Designing a nanobody against a peptidase S26 domain-containing protein

The target is a peptidase S26 domain-containing protein from Alphaproteobacteria, possibly a single domain of it. The site combines the face of several strands with neighbouring loops.

Target sequence: MSDPVVIPLSAVASQTVLVPLSSQSIQLDIAQLATGLFMNITLNGTLVMAGVLCQDRTWIVRKSYFGLPGDLVFVDTMGTDDPDYSGLGKRYLLYYQEGQNV

The starting binder, a 119-residue nanobody: EVQLVESGGGLVQPGRSLTLSCAASGFDFILYPLGWYRQAPGKQRELVAAILITLTKYADSVKGRFTISRDNAKNSIYLQMNSLRPEDTALYYCARSDSYVNTNRPEYWGQGTQVTVSS

All structures and binding outcomes here are computed predictions, and none has been tested by experiment. Numbering is sequential along each chain, not by an antibody scheme. Residues belong to the binder unless marked as the target's.

At the start, the nanobody's CDR1 loop meets target Arg57, Trp59 and Val73. CDR2 covers target Pro4, Val75, Thr77 and Tyr95, and CDR3 runs beside target Thr77 and Met78. Each mutant is compared with the reference, the best design so far, initially this one.

1. Problem: What follows from p.Leu52Gln in CDR2 with p.Tyr100Gln in CDR3? Solution: The pair is expected to reduce affinity greatly. In the reference, Leu52 rests against target Val75 and Thr77, and Tyr100 makes a backbone-to-backbone hydrogen bond with that threonine. The mutant cannot be placed reliably. A polar amide may suit the leucine's patch poorly, but neither substitution is tested alone.

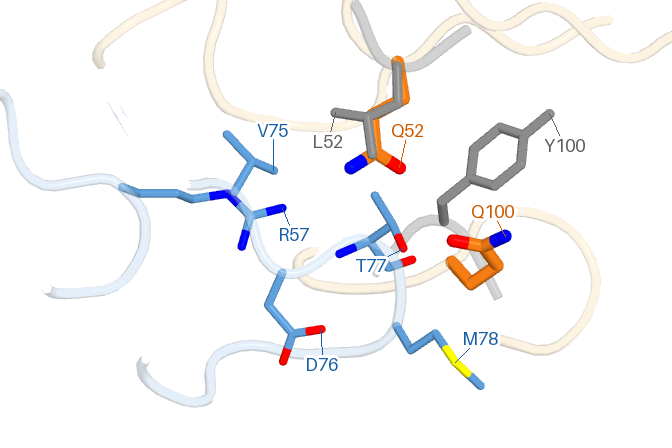
The substitutions p.Leu52Gln and p.Tyr100Gln, with old side chains gray, new ones orange, and target residues including Val75 and Thr77 blue. These views use one predicted model apiece and draw its polar contacts as dashes; some don't hold up in repeat predictions, and the text doesn't count them.

2. Problem: What about p.Leu31Tyr in CDR1 with p.Tyr100Asn? Solution: A large loss of affinity is expected. Leu31 normally nestles among target Arg57, Trp59 and Val73 while its backbone hydrogen-bonds to the arginine. No dependable pose emerges. Tyrosine may be too bulky there, although the change at position 100 could also contribute.

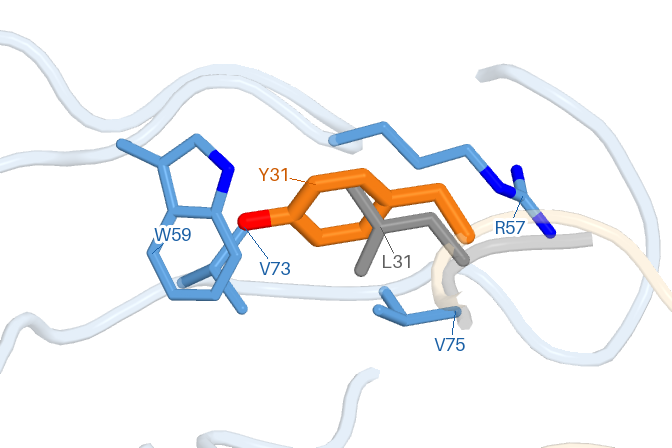
Overlay of p.Leu31Tyr on the reference pose, beside target Arg57, Trp59 and Val73.

3. Problem: Suppose p.Leu31Tyr comes with p.Tyr32Ala instead? Solution: This too is expected to reduce affinity sharply. Tyr32 lies against target Arg57, and alanine's methyl group probably cannot replace a ring there. With the mutant's position uncertain, the two effects cannot be separated.

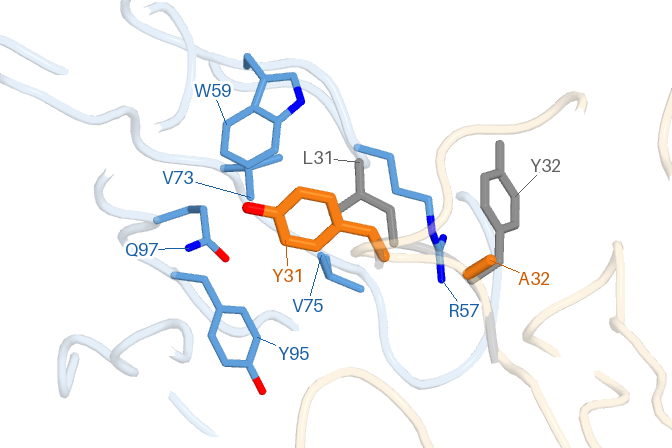
Overlay of p.Leu31Tyr and p.Tyr32Ala on the reference pose, near target Arg57 and Trp59.

4. Problem: How does p.Leu31Trp fare alongside p.Tyr100Thr? Solution: Predicted affinity falls steeply. Neither the leucine's contacts nor the backbone bond to target Thr77 can be traced in a reliable complex. The large indole may crowd position 31, while branched threonine could alter the CDR3 backbone.

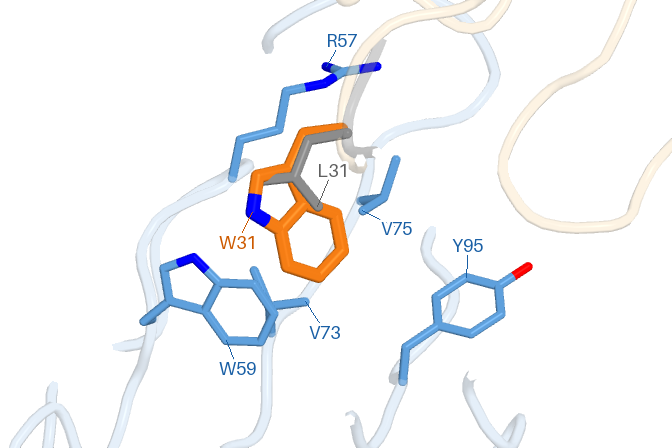
Overlay of p.Leu31Trp on the reference pose, among target Arg57, Trp59 and Val73.

5. Problem: What does p.Leu31Asp do alone? Solution: It is expected to reduce affinity greatly. Target Arg57 might seem a natural partner for an acid, yet no credible pose results. Leucine also covers target Trp59 and Val73, so the likely cost is replacing hydrophobic packing with a charge that prefers water.

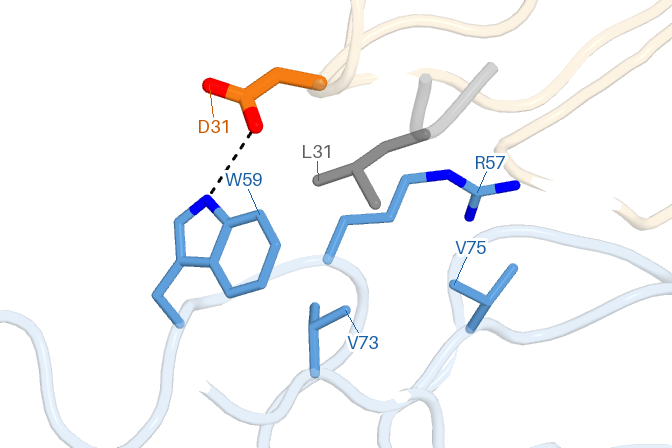
Close-up of p.Leu31Asp with target Arg57, Trp59, Val73 and Val75.

6. Problem: Within CDR3, what comes of p.Ser99Arg with p.Tyr100Phe? Solution: Much weaker binding is predicted. Ser99 sits against target Met78 in the reference, whereas the mutant has no trustworthy placement. Phenylalanine removes only a hydroxyl from a residue that bonds through its backbone, making the long, charged arginine the likelier cause.

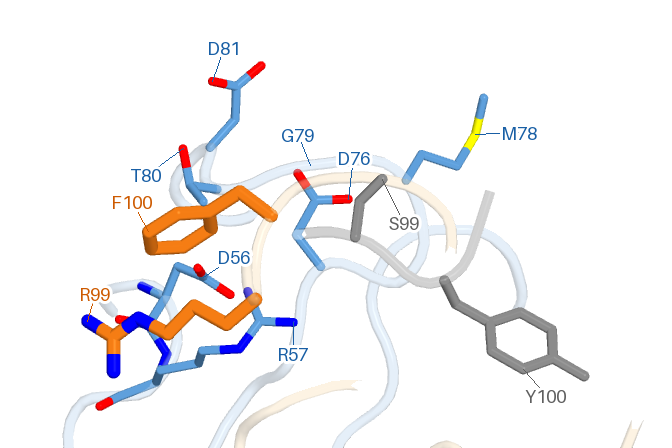
Overlay of p.Ser99Arg and p.Tyr100Phe on the reference pose, near target Arg57, Met78 and Gly79.

7. Problem: What if p.Leu31Asp is joined by p.Thr54Ala in CDR2? Solution: Affinity is again expected to drop greatly. Alanine lacks the hydroxyl of Thr54, which hydrogen-bonds to target Tyr95, and the complex is unresolved. Since p.Leu31Asp alone is already so damaging, this says little about position 54.

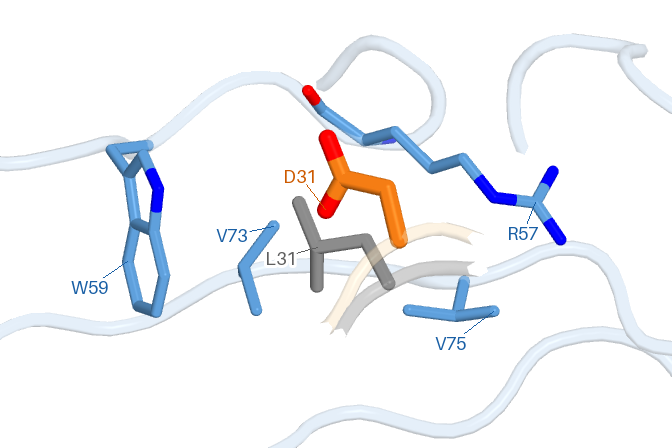
Overlay of p.Leu31Asp on the reference pose, facing target Arg57, Trp59 and Val73.

8. Problem: How do p.Leu55Thr in CDR2 and p.Ser99Leu act together? Solution: They are expected to reduce affinity severely. The original residues touch target Thr77 and Met78 respectively, and their replacements yield no convincing pose. Less hydrophobic surface at 55 or extra bulk at 99 could be responsible.

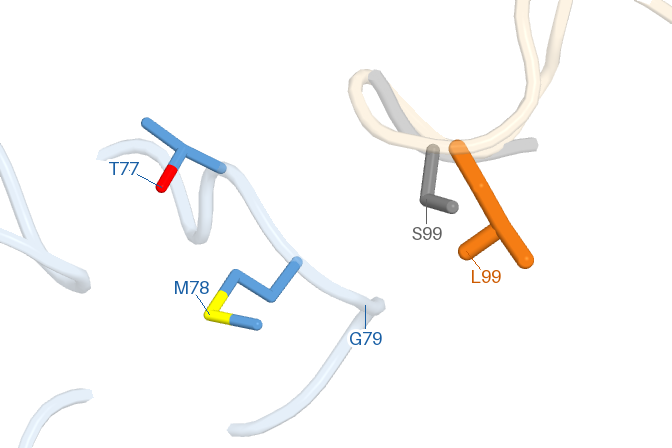
Close-up of p.Ser99Leu beside target Thr77, Met78 and Gly79.

9. Problem: What is the effect of p.Glu107Asp, late in CDR3? Solution: Predicted affinity is essentially unchanged, and the reference stays. Neither acid makes lasting contact with the target, which may explain the indifference to length. Elsewhere, the bond from Thr54 to target Tyr95 disappears without evident cost.

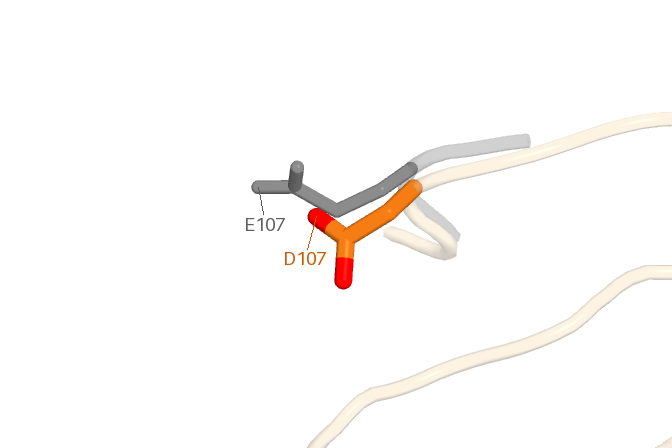
Close-up of p.Glu107Asp, with no target residue near enough to draw.

10. Problem: In CDR1, what do p.Ile30Thr and p.Tyr32Leu bring? Solution: A large reduction in affinity is expected. Ile30 only grazes target Trp59 and Gln97, while Tyr32 leans on target Arg57. The mutant cannot be positioned with confidence. Losing the aromatic face beside arginine is a plausible cause, though not an isolated one.

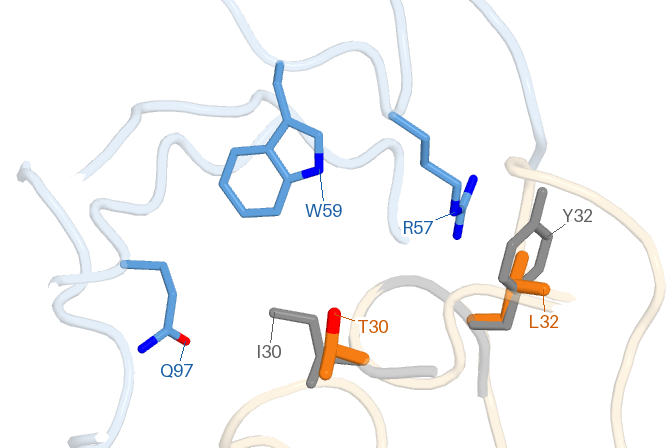
Overlay of p.Ile30Thr and p.Tyr32Leu on the reference pose, with target Arg57, Trp59 and Gln97.

11. Problem: And p.Tyr32Gln with p.Thr54Val? Solution: This mutant is expected to reduce affinity. Glutamine removes the ring beside target Arg57, and valine keeps threonine's shape without a hydroxyl to offer target Tyr95. Either loss could matter, but the pose is too uncertain to tell.

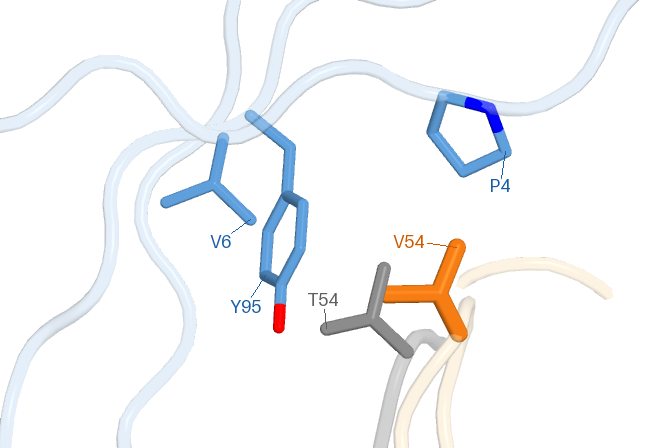
Close-up of p.Thr54Val with target Pro4, Val6 and Tyr95.

12. Problem: What happens with p.Thr54Asp in CDR2 and p.Asp98Asn in CDR3? Solution: Together they are expected to enhance affinity, and this mutant becomes the reference. Asp54 keeps the hydrogen bond to target Tyr95. Where Asp98 merely brushes target Arg57, Gly79 and Thr80, Asn98 settles against that threonine. A carboxylate may accept the tyrosine's bond better, and a neutral amide may tolerate burial better, but the credit cannot be divided.

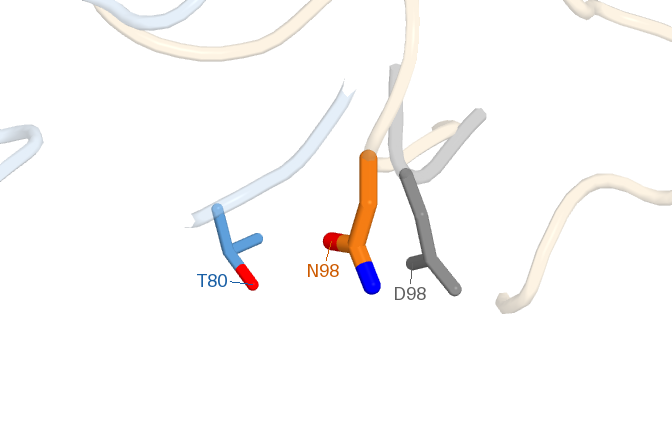
Close-up of p.Asp98Asn next to target Thr80.

13. Problem: On this background, how do p.Leu31Phe and p.Tyr100Leu perform? Solution: Computed affinity drops sharply. Both positions keep their backbone bonds, and Phe31 adds target Val75 to the leucine's contacts. Leu55 gains contact with target Thr77, and Asn98 a backbone bond to target Arg57. However, Asp28 loses its hydrogen bond to target Trp59, Tyr32 leaves target Arg57, and Leu52 leaves target Val75. The larger ring may displace its neighbours, though Leu100 could share the blame.

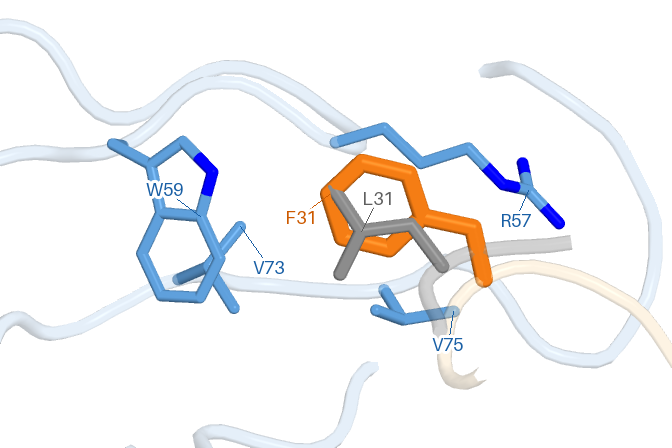
Close-up of p.Leu31Phe among target Arg57, Trp59, Val73 and Val75.

14. Problem: What does p.Ser99Ala change? Solution: It is expected to reduce affinity. In the current reference, Ser99 touches target Met78 and hydrogen-bonds to its backbone, whereas alanine contacts target Gly79. Tyr100 and Val101 lose their backbone bonds with target Thr77, and Asn98 leaves target Thr80. New contacts from Ile30 and Leu55 do not compensate, suggesting that the serine hydroxyl holds CDR3 in register.

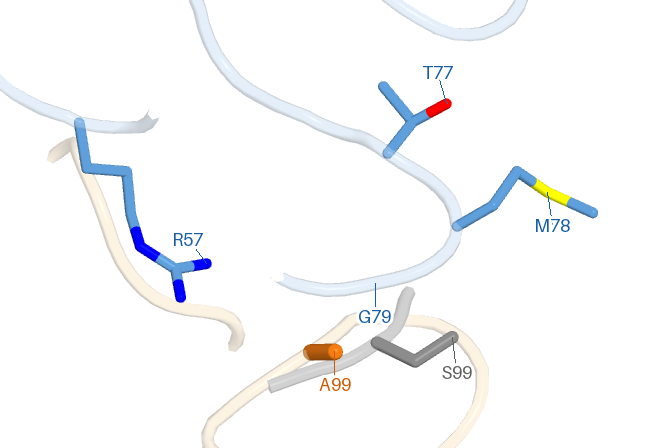
Close-up of p.Ser99Ala with target Thr77, Met78 and Gly79.

15. Problem: Two residues along, what about p.Val101Ala? Solution: Lower affinity is predicted. Alanine retains both the backbone bond with target Thr77 and the contact with target Met78. Despite some new contacts nearby, Ser99 loses its bond to target Met78, Leu52 parts from target Thr77, and Asn98 from target Thr80. Valine's branches may brace these neighbours.

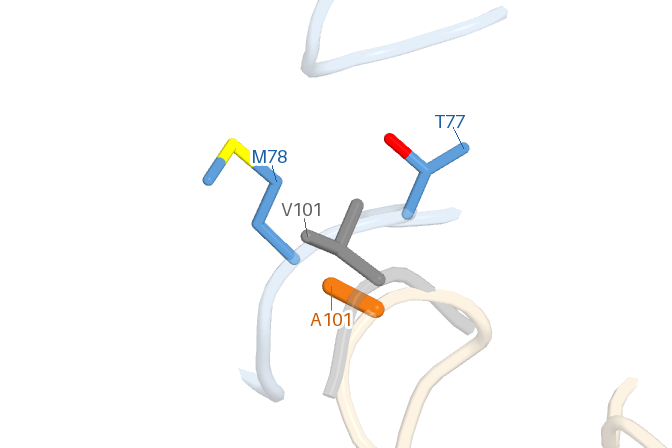
Close-up of p.Val101Ala beside target Thr77 and Met78.

16. Problem: What results from p.Leu31Glu with p.Asn98Tyr? Solution: The combination is expected to reduce affinity greatly. A charge replaces the leucine beside target Trp59 and Val73, a large ring replaces the amide at target Thr80, and no reliable pose remains. The earlier aspartate result casts suspicion on Glu31 without clearing Tyr98.

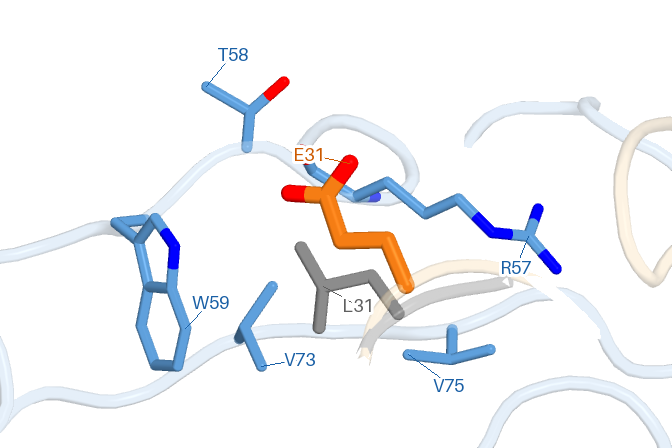
Overlay of p.Leu31Glu on the reference pose, near target Arg57, Trp59 and Val73.

17. Problem: How does p.Leu52Phe compare with the reference? Solution: Modelled affinity declines. Phenylalanine touches target Val75 and Thr77 just as leucine does, and Asn98 gains a backbone bond to target Arg57. The contacts do not explain the decline.

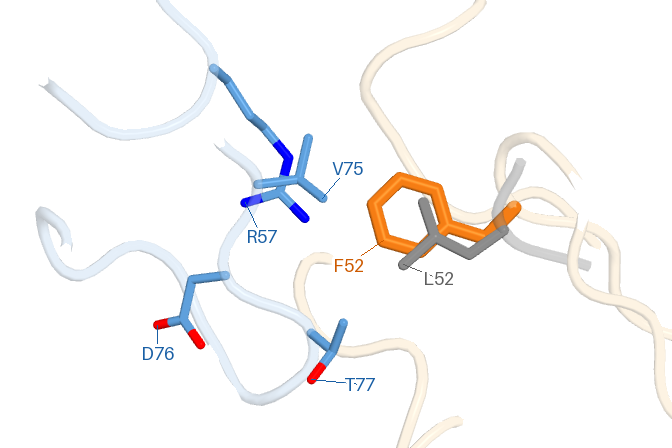
Close-up of p.Leu52Phe with target Val75, Asp76 and Thr77.

18. Problem: What follows from p.Tyr32Trp? Solution: This substitution is expected to enhance affinity and is carried forward. Tryptophan preserves the contact with target Arg57 and also reaches target Thr80. Its broader aromatic face probably spans the two, consistent with the poor showing of mutants carrying alanine, leucine or glutamine here.

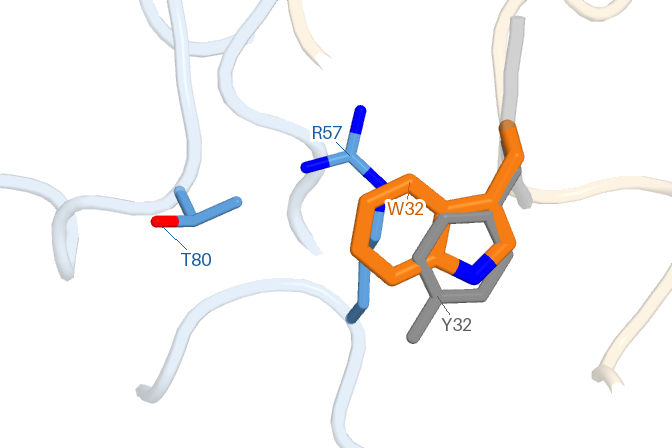
Close-up of p.Tyr32Trp with target Arg57 and Thr80.

19. Problem: What do p.Tyr100Phe and p.Thr103Ser do in CDR3? Solution: Enhanced affinity is expected, and both enter the reference. Phe100 keeps the backbone bond with target Thr77, while position 103 has no stable contact before or after. Val101 gains packing against target Thr77, and Ile53 loses target Val75. The loop may settle differently, but the contacts do not reveal which substitution helps.

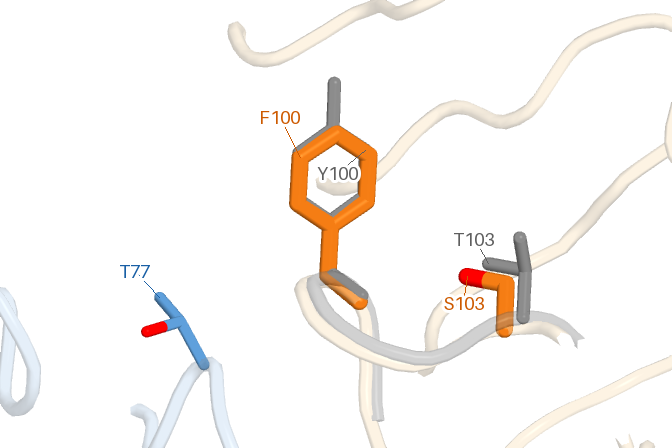
Close-up of p.Tyr100Phe and p.Thr103Ser with target Thr77.

The best design overall carries p.Tyr32Trp, p.Thr54Asp, p.Asp98Asn, p.Tyr100Phe and p.Thr103Ser. Its interface is modelled with confidence, and it is expected to bind far more strongly than the starting nanobody.

Final sequence: EVQLVESGGGLVQPGRSLTLSCAASGFDFILWPLGWYRQAPGKQRELVAAILIDLTKYADSVKGRFTISRDNAKNSIYLQMNSLRPEDTALYYCARSNSFVNSNRPEYWGQGTQVTVSS

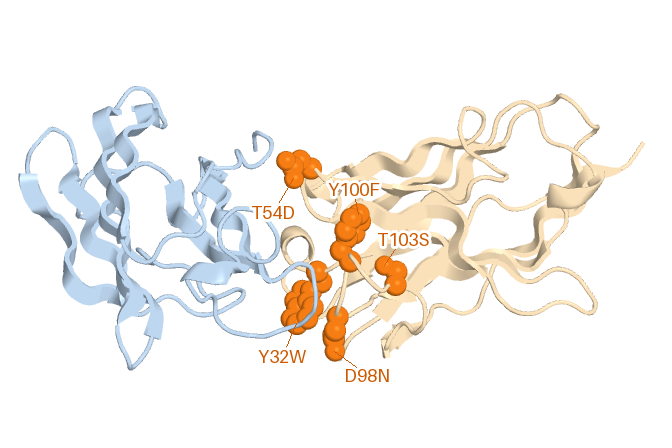
The whole final complex, with the target pale blue, the binder pale orange, and side chains that differ from the start as orange spheres.

What, then, does this target want? In CDR1, the predictions favor leucine at 31, fitted among target Arg57, Trp59 and Val73, and a broad aromatic ring at 32, reaching target Arg57 and Thr80. Asp28 adds a hydrogen bond to target Trp59. In CDR2, they favor leucine at 52 against target Val75 and Thr77, with Ile53 and a hydrogen-bonding residue such as Asp54 at target Tyr95. The final model also places Ile30 on target Pro4 and framework Arg70 in a salt bridge with target Asp3.

In CDR3, the predictions favor backbone pairing of positions 100 and 101 with target Thr77, supported by serine's small hydroxyl side chain at 99 and valine's branched one at 101. Asn98 and Phe100 fit this arrangement, though, like Asp54, they succeed only as members of pairs.

The clearest things to avoid, each predicted to weaken binding on its own, are aspartate at 31, phenylalanine at 52, and alanine at 99 or 101. Paired substitutions argue less directly against aromatic rings at 31, loss of the ring at 32, and bulk at 99.